# Shaping an antibody interface against a DUF6883 domain

The target is a DUF6883 domain-containing protein: MKLPNGDKAIVDLAKLLDYCLNPQHPRGRNKARVFASIGIQRAEAEYLRYALLVAAREGEAEPGGATAYGQRYTIDFGLARPSRTVRIRSSWIVRNGEELPRLTSCYVL

The starting antibody Fv, with heavy (H:) and light (L:) chains each numbered sequentially: VH: QVQLQQSGPELVRPGASVKISCKASGYILKYPNVNWVKQRPGQGLEWIGWILAYFDSIKYNEKFKGKATLTVDKSSSTAFMQLSSLTSEDSAVYFCATDLLAGMRYWGQGTTVTVSS VL: DIVMTQAAFSNPVTLGTSASISCRSSKSLIDDDGDNELYWYLQRPGQSPQLLIYRASNRLSGVPDRFSGSGSGTDFALRISRVEAEDVGVYYCGQDLETPYTFGTGTKLELK

Here is the predicted structure of the unmutated complex.
């Protein structure tokens, strides 16, 4: 299925810089290390944000069930790189009382 | 929906060059990743190469090195393929194709190149 | 280069019956993530190729559920249940495992 309101998805650059691509983050540093191994570090955060926004719009979403905080979705997508295409898993939420999906995390599969 | 619009048909003489354009519409592709594919009449599909705009990276099928030159204009989200030193073997329909980040989900309408003496 | 092999013609089918199109690769198409990098396209007469199935078995949104892909490794099939007139055309398999990306020679689906 398509992510609801995926064309208006919210990807917070601070989430990318401070968590997904932050090698010093207690829970995100392993994600950041794998991203770095494929050439996506903090300097590439705008490219990763662009890719996540494209994936939210055009990717195939799988609903993860409702939680106390809202409805969750997962989108796996390919990201082309000079050496090979890598797969990225992105996680999204539509919070209760809101309409727009927000990125919660992403990592290389 | 993403749509790829290619430039119109070309009728050219042997030895000339042509440049085919491929522009995405529907929404802006800031870093277009574009594949090019050749189809000769009555034959199948042959991958020419890709260009990855963010990385400024180009990969050619070895058969097309020296024949095809791939470029992209990021400001207009337009990809180009130049074919040089044309011969009758270059007469074909040429497609651009993309899946916005990777792959070949969206295809242009094709550009027919006819090389006649 | 990975060679993709298809028969030139399917067996002719009657409208409303099923068809199956085979594809074989010269090398396993399973990538490092365990996914098969095998893709199915339909090219209707006078049209561009249209992606139907990605990574062997995943139907693209908007593609009718009568299309299904199966197989793994080197042997793949596209099944079309309840064939309709608009299903006529040439079906290509393609691989995205490694460059140069390669396609089968195409299988023409014909109606009786």
């Amino acid at each position: 299925m398509k992510l609801p309101n995926g064309d208006k998805a919210i990807v917070d650059l601070a989430k990318l810089l401070d968590y997904c691509l932050n090698p010093q983050h207690p829970r995100g540093r392993n994600k950041a290390r794998v991203f770095a191994s494929i050439g996506i570090q903090r300097a590439e955060a705008e490219y990763l944000r662009y890719a996540l926004l494209v994936a939210a719009r055009e990717g195939e979403a799988e609903p993860g069930g409702a939680t106390a905080y809202g409805q969750r979705y997962t989108i796996d997508f390919g990201l082309a790189r000079p050496s090979r295409t890598v797969r990225i898993r992105s996680s999204w939420i539509v919070r209760n009382g809101e309409e727009l999906p927000r990125l919660t995390s992403c990592y290389v599969l | 929906q993403v749509q790829l619009q290619q430039s119109g048909p070309e009728l050219v003489r042997p030895g000339a060059s042509v440049k085919i354009s491929c522009k995405a519409s529907g929404y802006i592709l800031k870093y277009p990743n574009v594949n090019w594919v050749k189809q000769r009449p009555g034959q199948g599909l042959e991958w020419i190469g890709w260009i990855l705009a963010y990385f400024d990276s180009i990969k050619y099928n070895e058969k097309f090195k020296g024949k095809a030159t791939l470029t992209v204009d990021k400001s207009s989200s337009t990809a180009f393929m130049q074919l040089s030193s044309l011969t009758s073997e270059d007469s074909a329909v040429y497609f651009c194709a993309t899946d916005l980040l990777a792959g070949m989900r969206y295809w242009g309408q094709g550009t027919t190149v006819t090389v006649s003496s | 280069d990975i060679v993709m092999t298809q028969a030139a013609f399917s067996n002719p089918v009657t409208l409303g019956t099923s068809a199956s199109i085979s594809c074989r690769s010269s090398k396993s198409l399973i990538d490092d993530d365990g996914d098969n990098e095998l893709y199915w396209y339909l090219q209707r007469p006078g049209q561009s190729p249209q992606l139907l199935i990605y990574r062997a078995s995943n139907r693209l949104s908007g593609v009718p559920d009568r299309f299904s892909g199966s197989g793994s490794g080197t042997d793949f099939a596209l099944r079309i249940s309840r064939v309709e007139a608009e299903d006529v055309g040439v079906y290509y398999c393609g691989q995205d495992l490694e460059t140069p990306y390669t396609f089968g020679t195409g299988t023409k689906l014909e109606l009786k």

Every structure and every effect on binding described here is computed rather than measured.

## The heavy-chain loops and the target's helix

The first variant is H:Y54H/H:A102F/H:R105N. In the starting design, H:Tyr54 rests against target Glu44 and Tyr47, and H:Ala102 against target Gly78 and Ala80. H:Arg105 hydrogen-bonds to the backbone of target Glu58, although it lies near the like charge of target Lys2.

The modelled interface deteriorates sharply, and no reliable pose emerges. A phenyl ring may not fit where alanine meets the target's strand, but any of the three mutations could be responsible.

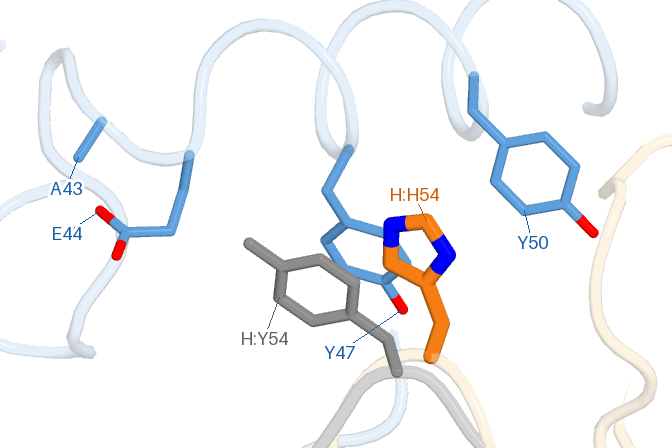
H:Y54H is laid onto the earlier pose near target Glu44 and Tyr47, with the old side chain gray, the new one orange and target residues blue. These views use one predicted model apiece and draw its polar contacts as dashes; the text goes by what most predictions agree on, which may be fewer bonds.

Next comes H:Y31K/H:Y54W/L:L60K, again made from the starting design. H:Tyr31, in CDR-H1, lies against target Tyr47 and Tyr50 and makes a backbone hydrogen bond to the latter. H:Tyr54 also meets target Tyr47, while L:Leu60 only grazes target Glu60.

This combination is predicted to weaken binding greatly, and its contacts are uncertain. Lysine removes a ring from an aromatic cluster, and tryptophan may crowd what remains.

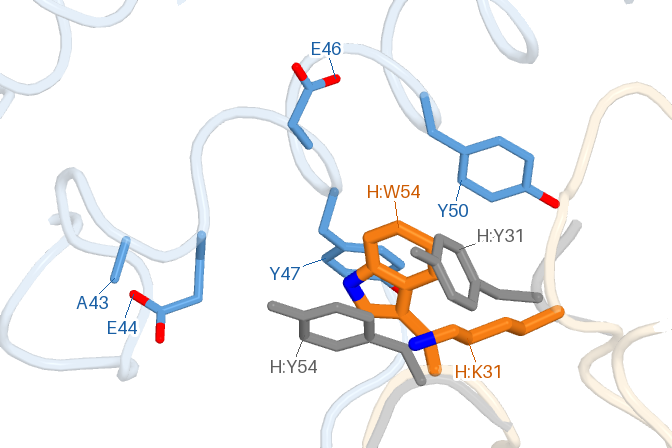
H:Y54W and H:Y31K are laid onto the earlier pose beside target Glu44, Tyr47 and Tyr50.

H:K30Q/H:S57N/L:S61N introduces three amides. H:Lys30 touches target Tyr50, H:Ser57 sits against target Pro82, and L:Ser61 hydrogen-bonds to target Glu60.

The mutations are expected to hurt. With no dependable pose, the cause is unclear, though the serine sites may suit short side chains.

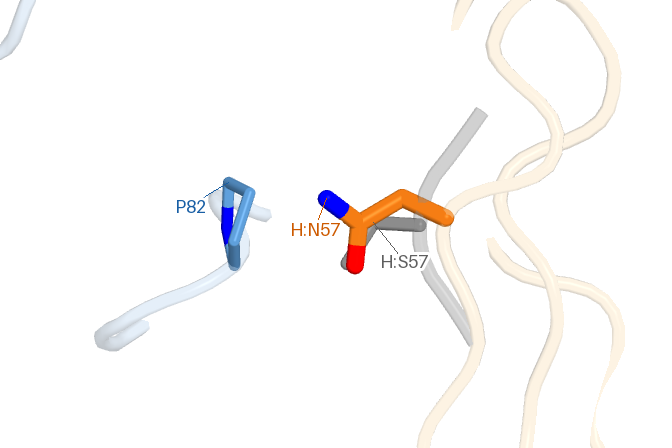
H:S57N is laid onto the earlier pose next to target Pro82.

In H:Y27H/H:L101I/L:D32E, the outgoing H:Tyr27 leans on target Arg57, and L:Asp32 has no steady partner. H:Leu101, in CDR-H3, covers a hydrophobic patch formed by target Ala51 and Val54 on the helix and Phe77 and Leu79 on a strand.

The modelled interface deteriorates, and the antibody's placement becomes doubtful. Isoleucine branches closer to the backbone than leucine and may fit this patch less well, although its effect is not isolated.

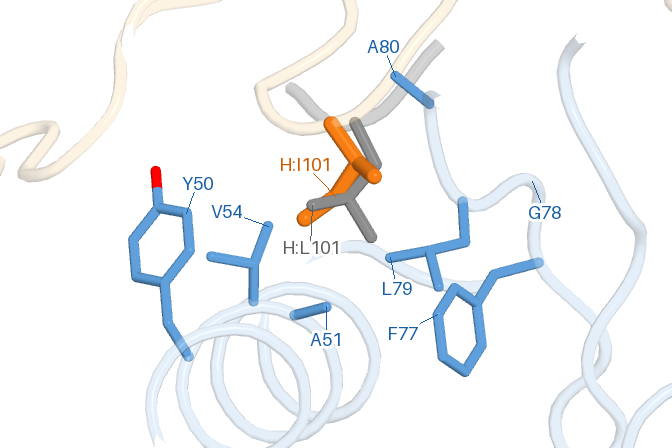
H:L101I is shown among target Ala51, Val54, Phe77 and Leu79.

H:L100Y/H:L101F/L:S61R enlarges three side chains. H:Leu100 contacts target Val54 and Glu58, H:Leu101 occupies the hydrophobic patch, and L:Ser61 bonds to target Glu60.

Binding is predicted to weaken greatly, again without a settled pose. Two rigid rings may be too bulky for the space the leucines fill. The starting design remains the running best.

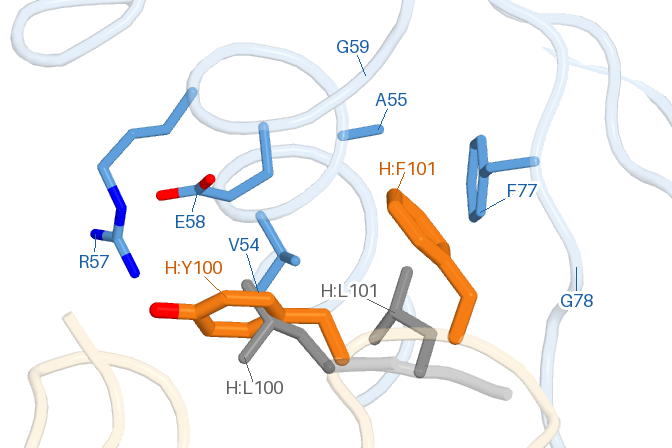
H:L101F and H:L100Y appear with target Val54, Glu58 and Phe77.

## The light-chain edge

L:D33N changes a single CDR-L1 aspartate that only brushes target Arg87 and Leu109.

The modelled interface improves, and this variant becomes the running best. L:Asn33 settles against target Leu109, L:Asp31 gains a salt bridge to target Arg87, and L:Asp35 now rests on that arginine too. H:Ala102 also reaches target Leu79. Removing one charge from a very acidic loop plausibly eases internal repulsion and lets the other aspartates engage.

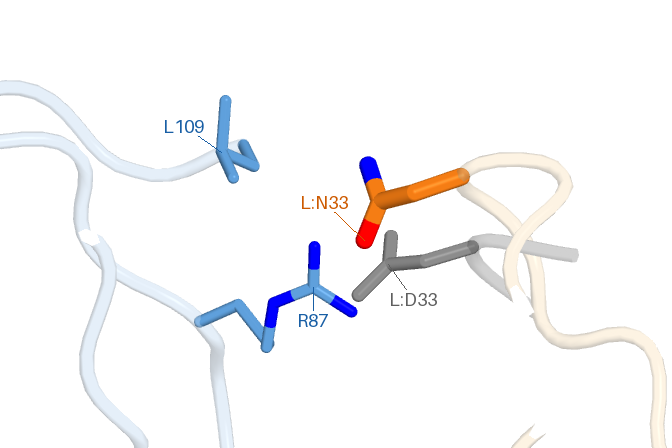
L:D33N is shown beside target Arg87 and Leu109.

## Around target Tyr50 and Val54

H:P32Y/H:S57A/L:D32S replaces two residues that lack steady target contacts, H:Pro32 and L:Asp32, along with H:Ser57 beside target Pro82.

Predicted binding is essentially unchanged, so the variant is set aside. H:Tyr32 meets target Tyr50 and Val54, H:Ala57 keeps the proline contact, and L:Ser32 skims target Arg84. H:Gly26 and H:Ile28 gain interactions with target Arg57 and Tyr50, while H:Tyr27, H:Lys30 and H:Tyr31 each give one up. CDR-H1 seems to trade one set of contacts for another of similar worth.

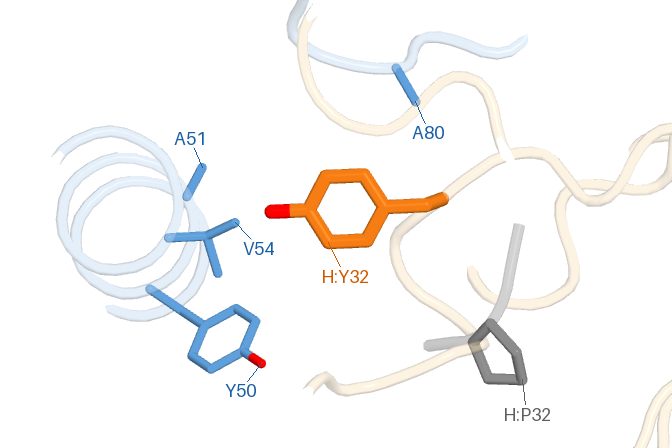
H:P32Y is shown near target Tyr50 and Val54, with the old binder laid onto the new pose.

H:G26Y/H:L29Y/H:L101A places rings at H:Gly26 and H:Leu29, which lightly touch target Arg57 and Tyr50 respectively, and trims H:Leu101 on the hydrophobic patch.

These mutations are expected to hurt badly, and they yield no trustworthy pose. Alanine probably leaves the patch underfilled. All three replacements of H:Leu101 belong to poorer variants, though each comes with other mutations.

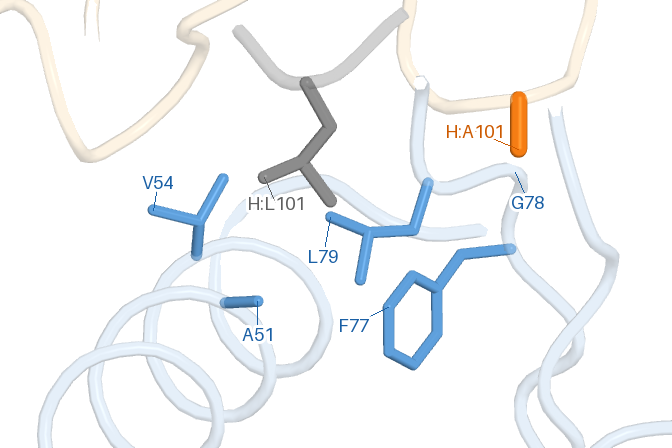
H:L101A is laid onto the earlier pose among target Ala51, Val54, Phe77 and Leu79.

H:L100R alters only the neighbouring leucine, which lies against target Val54 and Glu58.

The mutation is predicted to weaken binding and is not kept. H:Arg100 still touches target Val54 but forms no salt bridge with target Glu58. Meanwhile H:Leu101 loses target Val54, and H:Ala102 loses target Leu79. The long, charged side chain appears to disturb how the loop sits on this nonpolar surface.

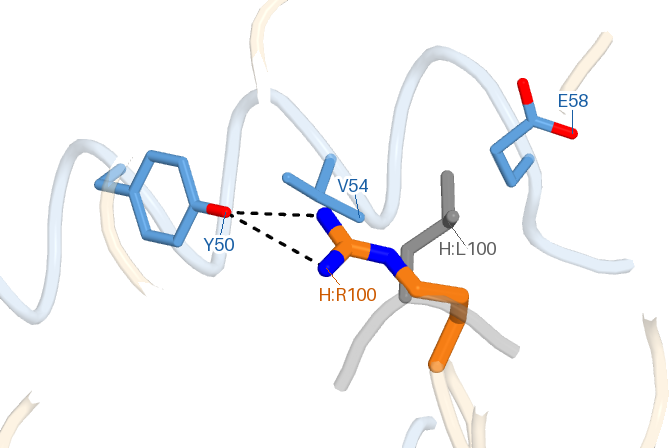
H:L100R is drawn with target Tyr50, Val54 and Glu58.

## The target's stretch from Ala80 to Arg87

H:P32Y/H:N33Y/H:Y54F changes H:Pro32, which has no steady partner, H:Asn33, which grazes target Tyr47, and H:Tyr54, which rests on that same tyrosine.

The modelled interface improves, and all three mutations join L:D33N in the running best. H:Tyr33 lies against target Ala80 and hydrogen-bonds to the backbone of target Arg81 and Thr85. H:Phe54 holds target Tyr47 without a hydroxyl, and H:Tyr32 comes with the same CDR-H1 contact exchange as before. Since that exchange brought no net gain earlier, the new backbone bonds are a plausible explanation, but no single mutation can be credited.

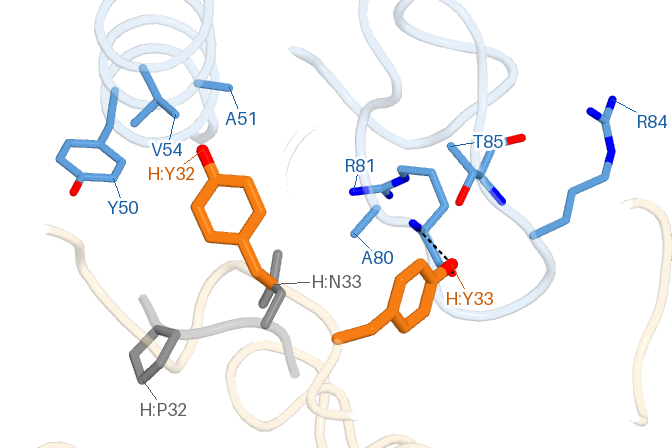
H:N33Y and H:P32Y are shown with target Tyr50, Val54, Ala80, Arg81 and Thr85.

H:S57K lengthens the CDR-H2 serine that sits against target Pro82.

This mutation is expected to hurt. H:Lys57 keeps the proline contact, but H:Leu52 loses its own, and H:Tyr33 loses its bond to target Thr85. A larger side chain may nudge the target's loop away, which would agree with asparagine appearing here in a poorer variant and alanine in a neutral one.

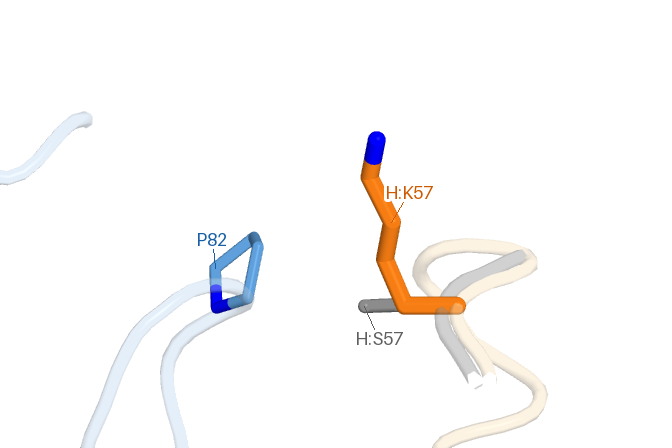
H:S57K is shown against target Pro82.

H:D99Q/L:D32S/L:N33D includes a return to the original L:Asp33. In the running best, H:Asp99 just reaches target Thr85, and L:Asp32 now forms a salt bridge with target Arg84. L:Asn33 rests on target Arg87 and bonds to the backbone of target Leu109.

The modelled interface is about as good as before, and the running best stands. In a shifted pose, L:Asp33 takes over the salt bridge to target Arg84 and H:Gln99 meets target Ala80, while H:Tyr33 loses its bond to target Arg81. Gains and losses seem to cancel. CDR-L1 also keeps its net charge, so the earlier benefit of L:D33N may owe more to charge than to asparagine itself.

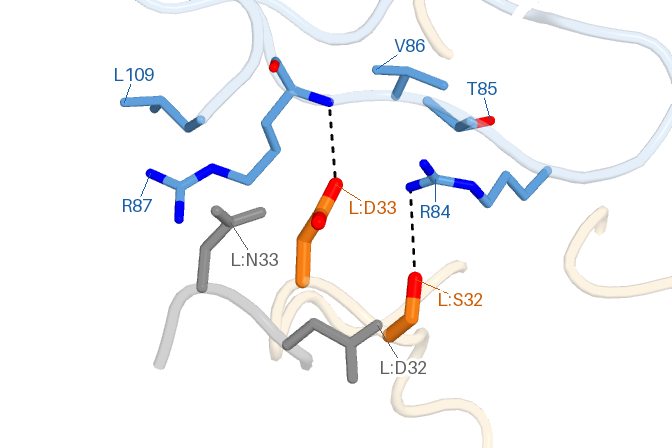
L:N33D and L:D32S appear beside target Arg84, Arg87 and Leu109.

H:Y33K/H:Y106D/L:R55S acts on three separate sites. H:Tyr33 contacts target Ala80, Arg81 and Thr85, and H:Tyr106 hydrogen-bonds to target Glu58. L:Arg55, in CDR-L2, lies against the similarly charged target Arg87.

The variant is predicted to strengthen binding and becomes the running best. The pose shifts, with H:Lys33 running along target Ala80 and Pro82 and bonding to the backbone of target Arg81. Neither H:Asp106 nor L:Ser55 has a steady contact. H:Tyr32 loses target Val54 but gains a hydrogen bond to target Tyr50, and H:Phe54 and H:Phe55 reach target Glu44. Relief of the repulsion between arginines and the fit of the lysine could both contribute.

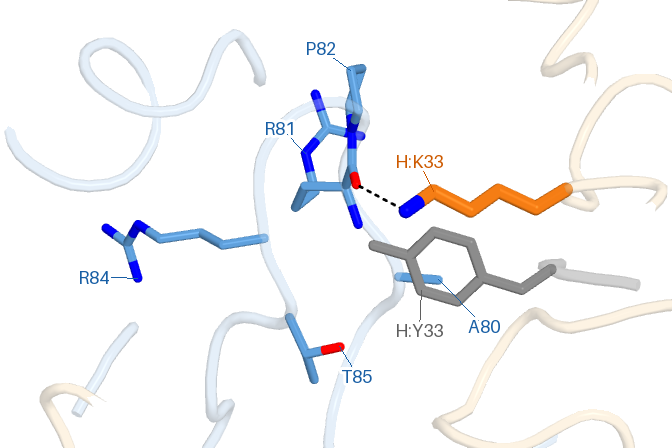
H:Y33K is drawn with target Ala80, Arg81, Pro82 and Thr85.

L:D35T replaces a CDR-L1 aspartate that forms a salt bridge with target Arg87.

Predicted binding hardly moves, and the mutation is not carried forward. L:Thr35 only brushes the arginine, and H:Lys33 loses touch with target Pro82. The lost contacts do not explain the neutral outcome, though a salt bridge can be worth little once the cost of shedding water is paid.

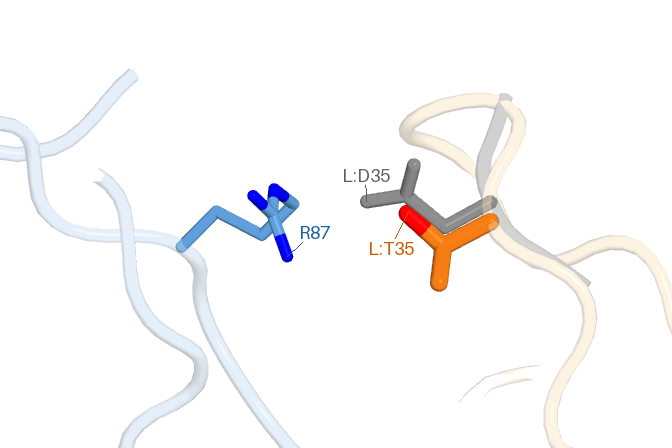
L:D35T is shown next to target Arg87.

H:K33Q puts a neutral amide in place of the lysine that lies along target Ala80 and Pro82 and bonds to the backbone of target Arg81.

The modelled interface deteriorates severely. H:Gln33 scarcely reaches target Ala80 and Arg81, and new contacts from H:Tyr31 to target Glu46 and from H:Phe55 to target Pro82 do not compensate. Reach probably matters here: tyrosine and lysine can both deliver a hydrogen-bond donor to the target's backbone, whereas the shorter asparagine and glutamine make no such bond.

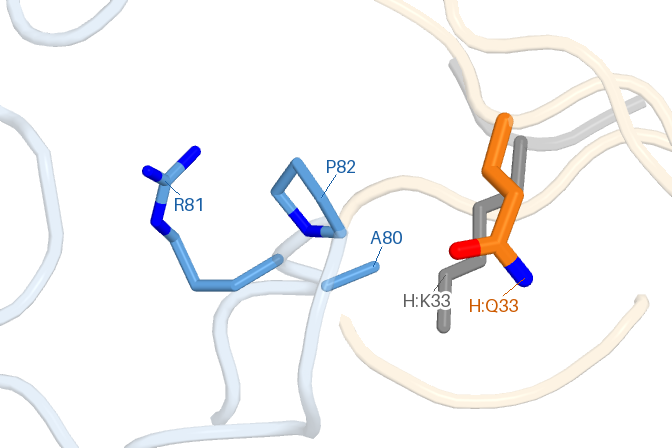
H:K33Q appears with target Ala80, Arg81 and Pro82.

## The interface as a whole

The best design overall carries H:P32Y/H:N33K/H:Y54F/H:Y106D/L:D33N/L:R55S. Its modelled interface is confidently placed and greatly improved over the start.

Its sequence is: VH: QVQLQQSGPELVRPGASVKISCKASGYILKYYKVNWVKQRPGQGLEWIGWILAFFDSIKYNEKFKGKATLTVDKSSSTAFMQLSSLTSEDSAVYFCATDLLAGMRDWGQGTTVTVSS VL: DIVMTQAAFSNPVTLGTSASISCRSSKSLIDDNGDNELYWYLQRPGQSPQLLIYSASNRLSGVPDRFSGSGSGTDFALRISRVEAEDVGVYYCGQDLETPYTFGTGTKLELK

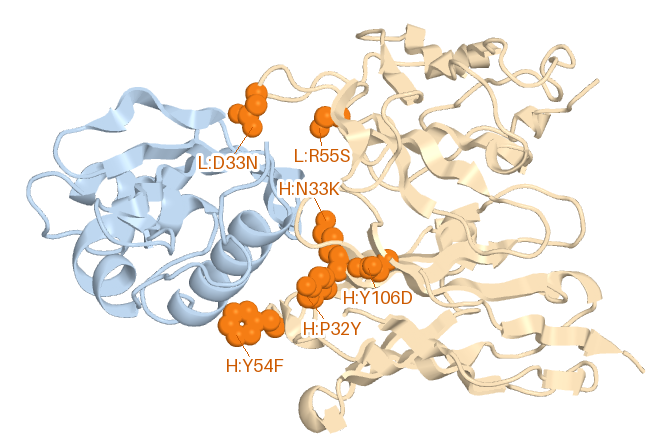
The final complex shows the target in pale blue and the binder in pale orange, with side chains that differ from the start as orange spheres.

The predictions favor a nonpolar centre, with H:Leu100 and H:Leu101 covering the patch around target Ala51, Val54 and Phe77, and a small H:Ala102 over target Gly78. Beside it they favor aromatic rings, with H:Tyr31, H:Tyr32, H:Phe54 and H:Phe55 gathered around target Tyr47 and Tyr50. The target's loop at Arg81 and Pro82 is best served by a long hydrogen-bond donor such as H:Lys33 and a small neighbour such as H:Ser57. Near target Arg87, the favored designs have a somewhat less acidic CDR-L1, and the salt bridge from L:Asp35 appears dispensable.

The clearest predicted penalties come from glutamine in place of H:Lys33, arginine in place of H:Leu100 and lysine in place of H:Ser57. More tentatively, because the evidence comes from combined mutations, the predictions argue against reshaping H:Leu101, adding bulky rings to the tip of CDR-H3, or leaving a positive charge facing target Arg87.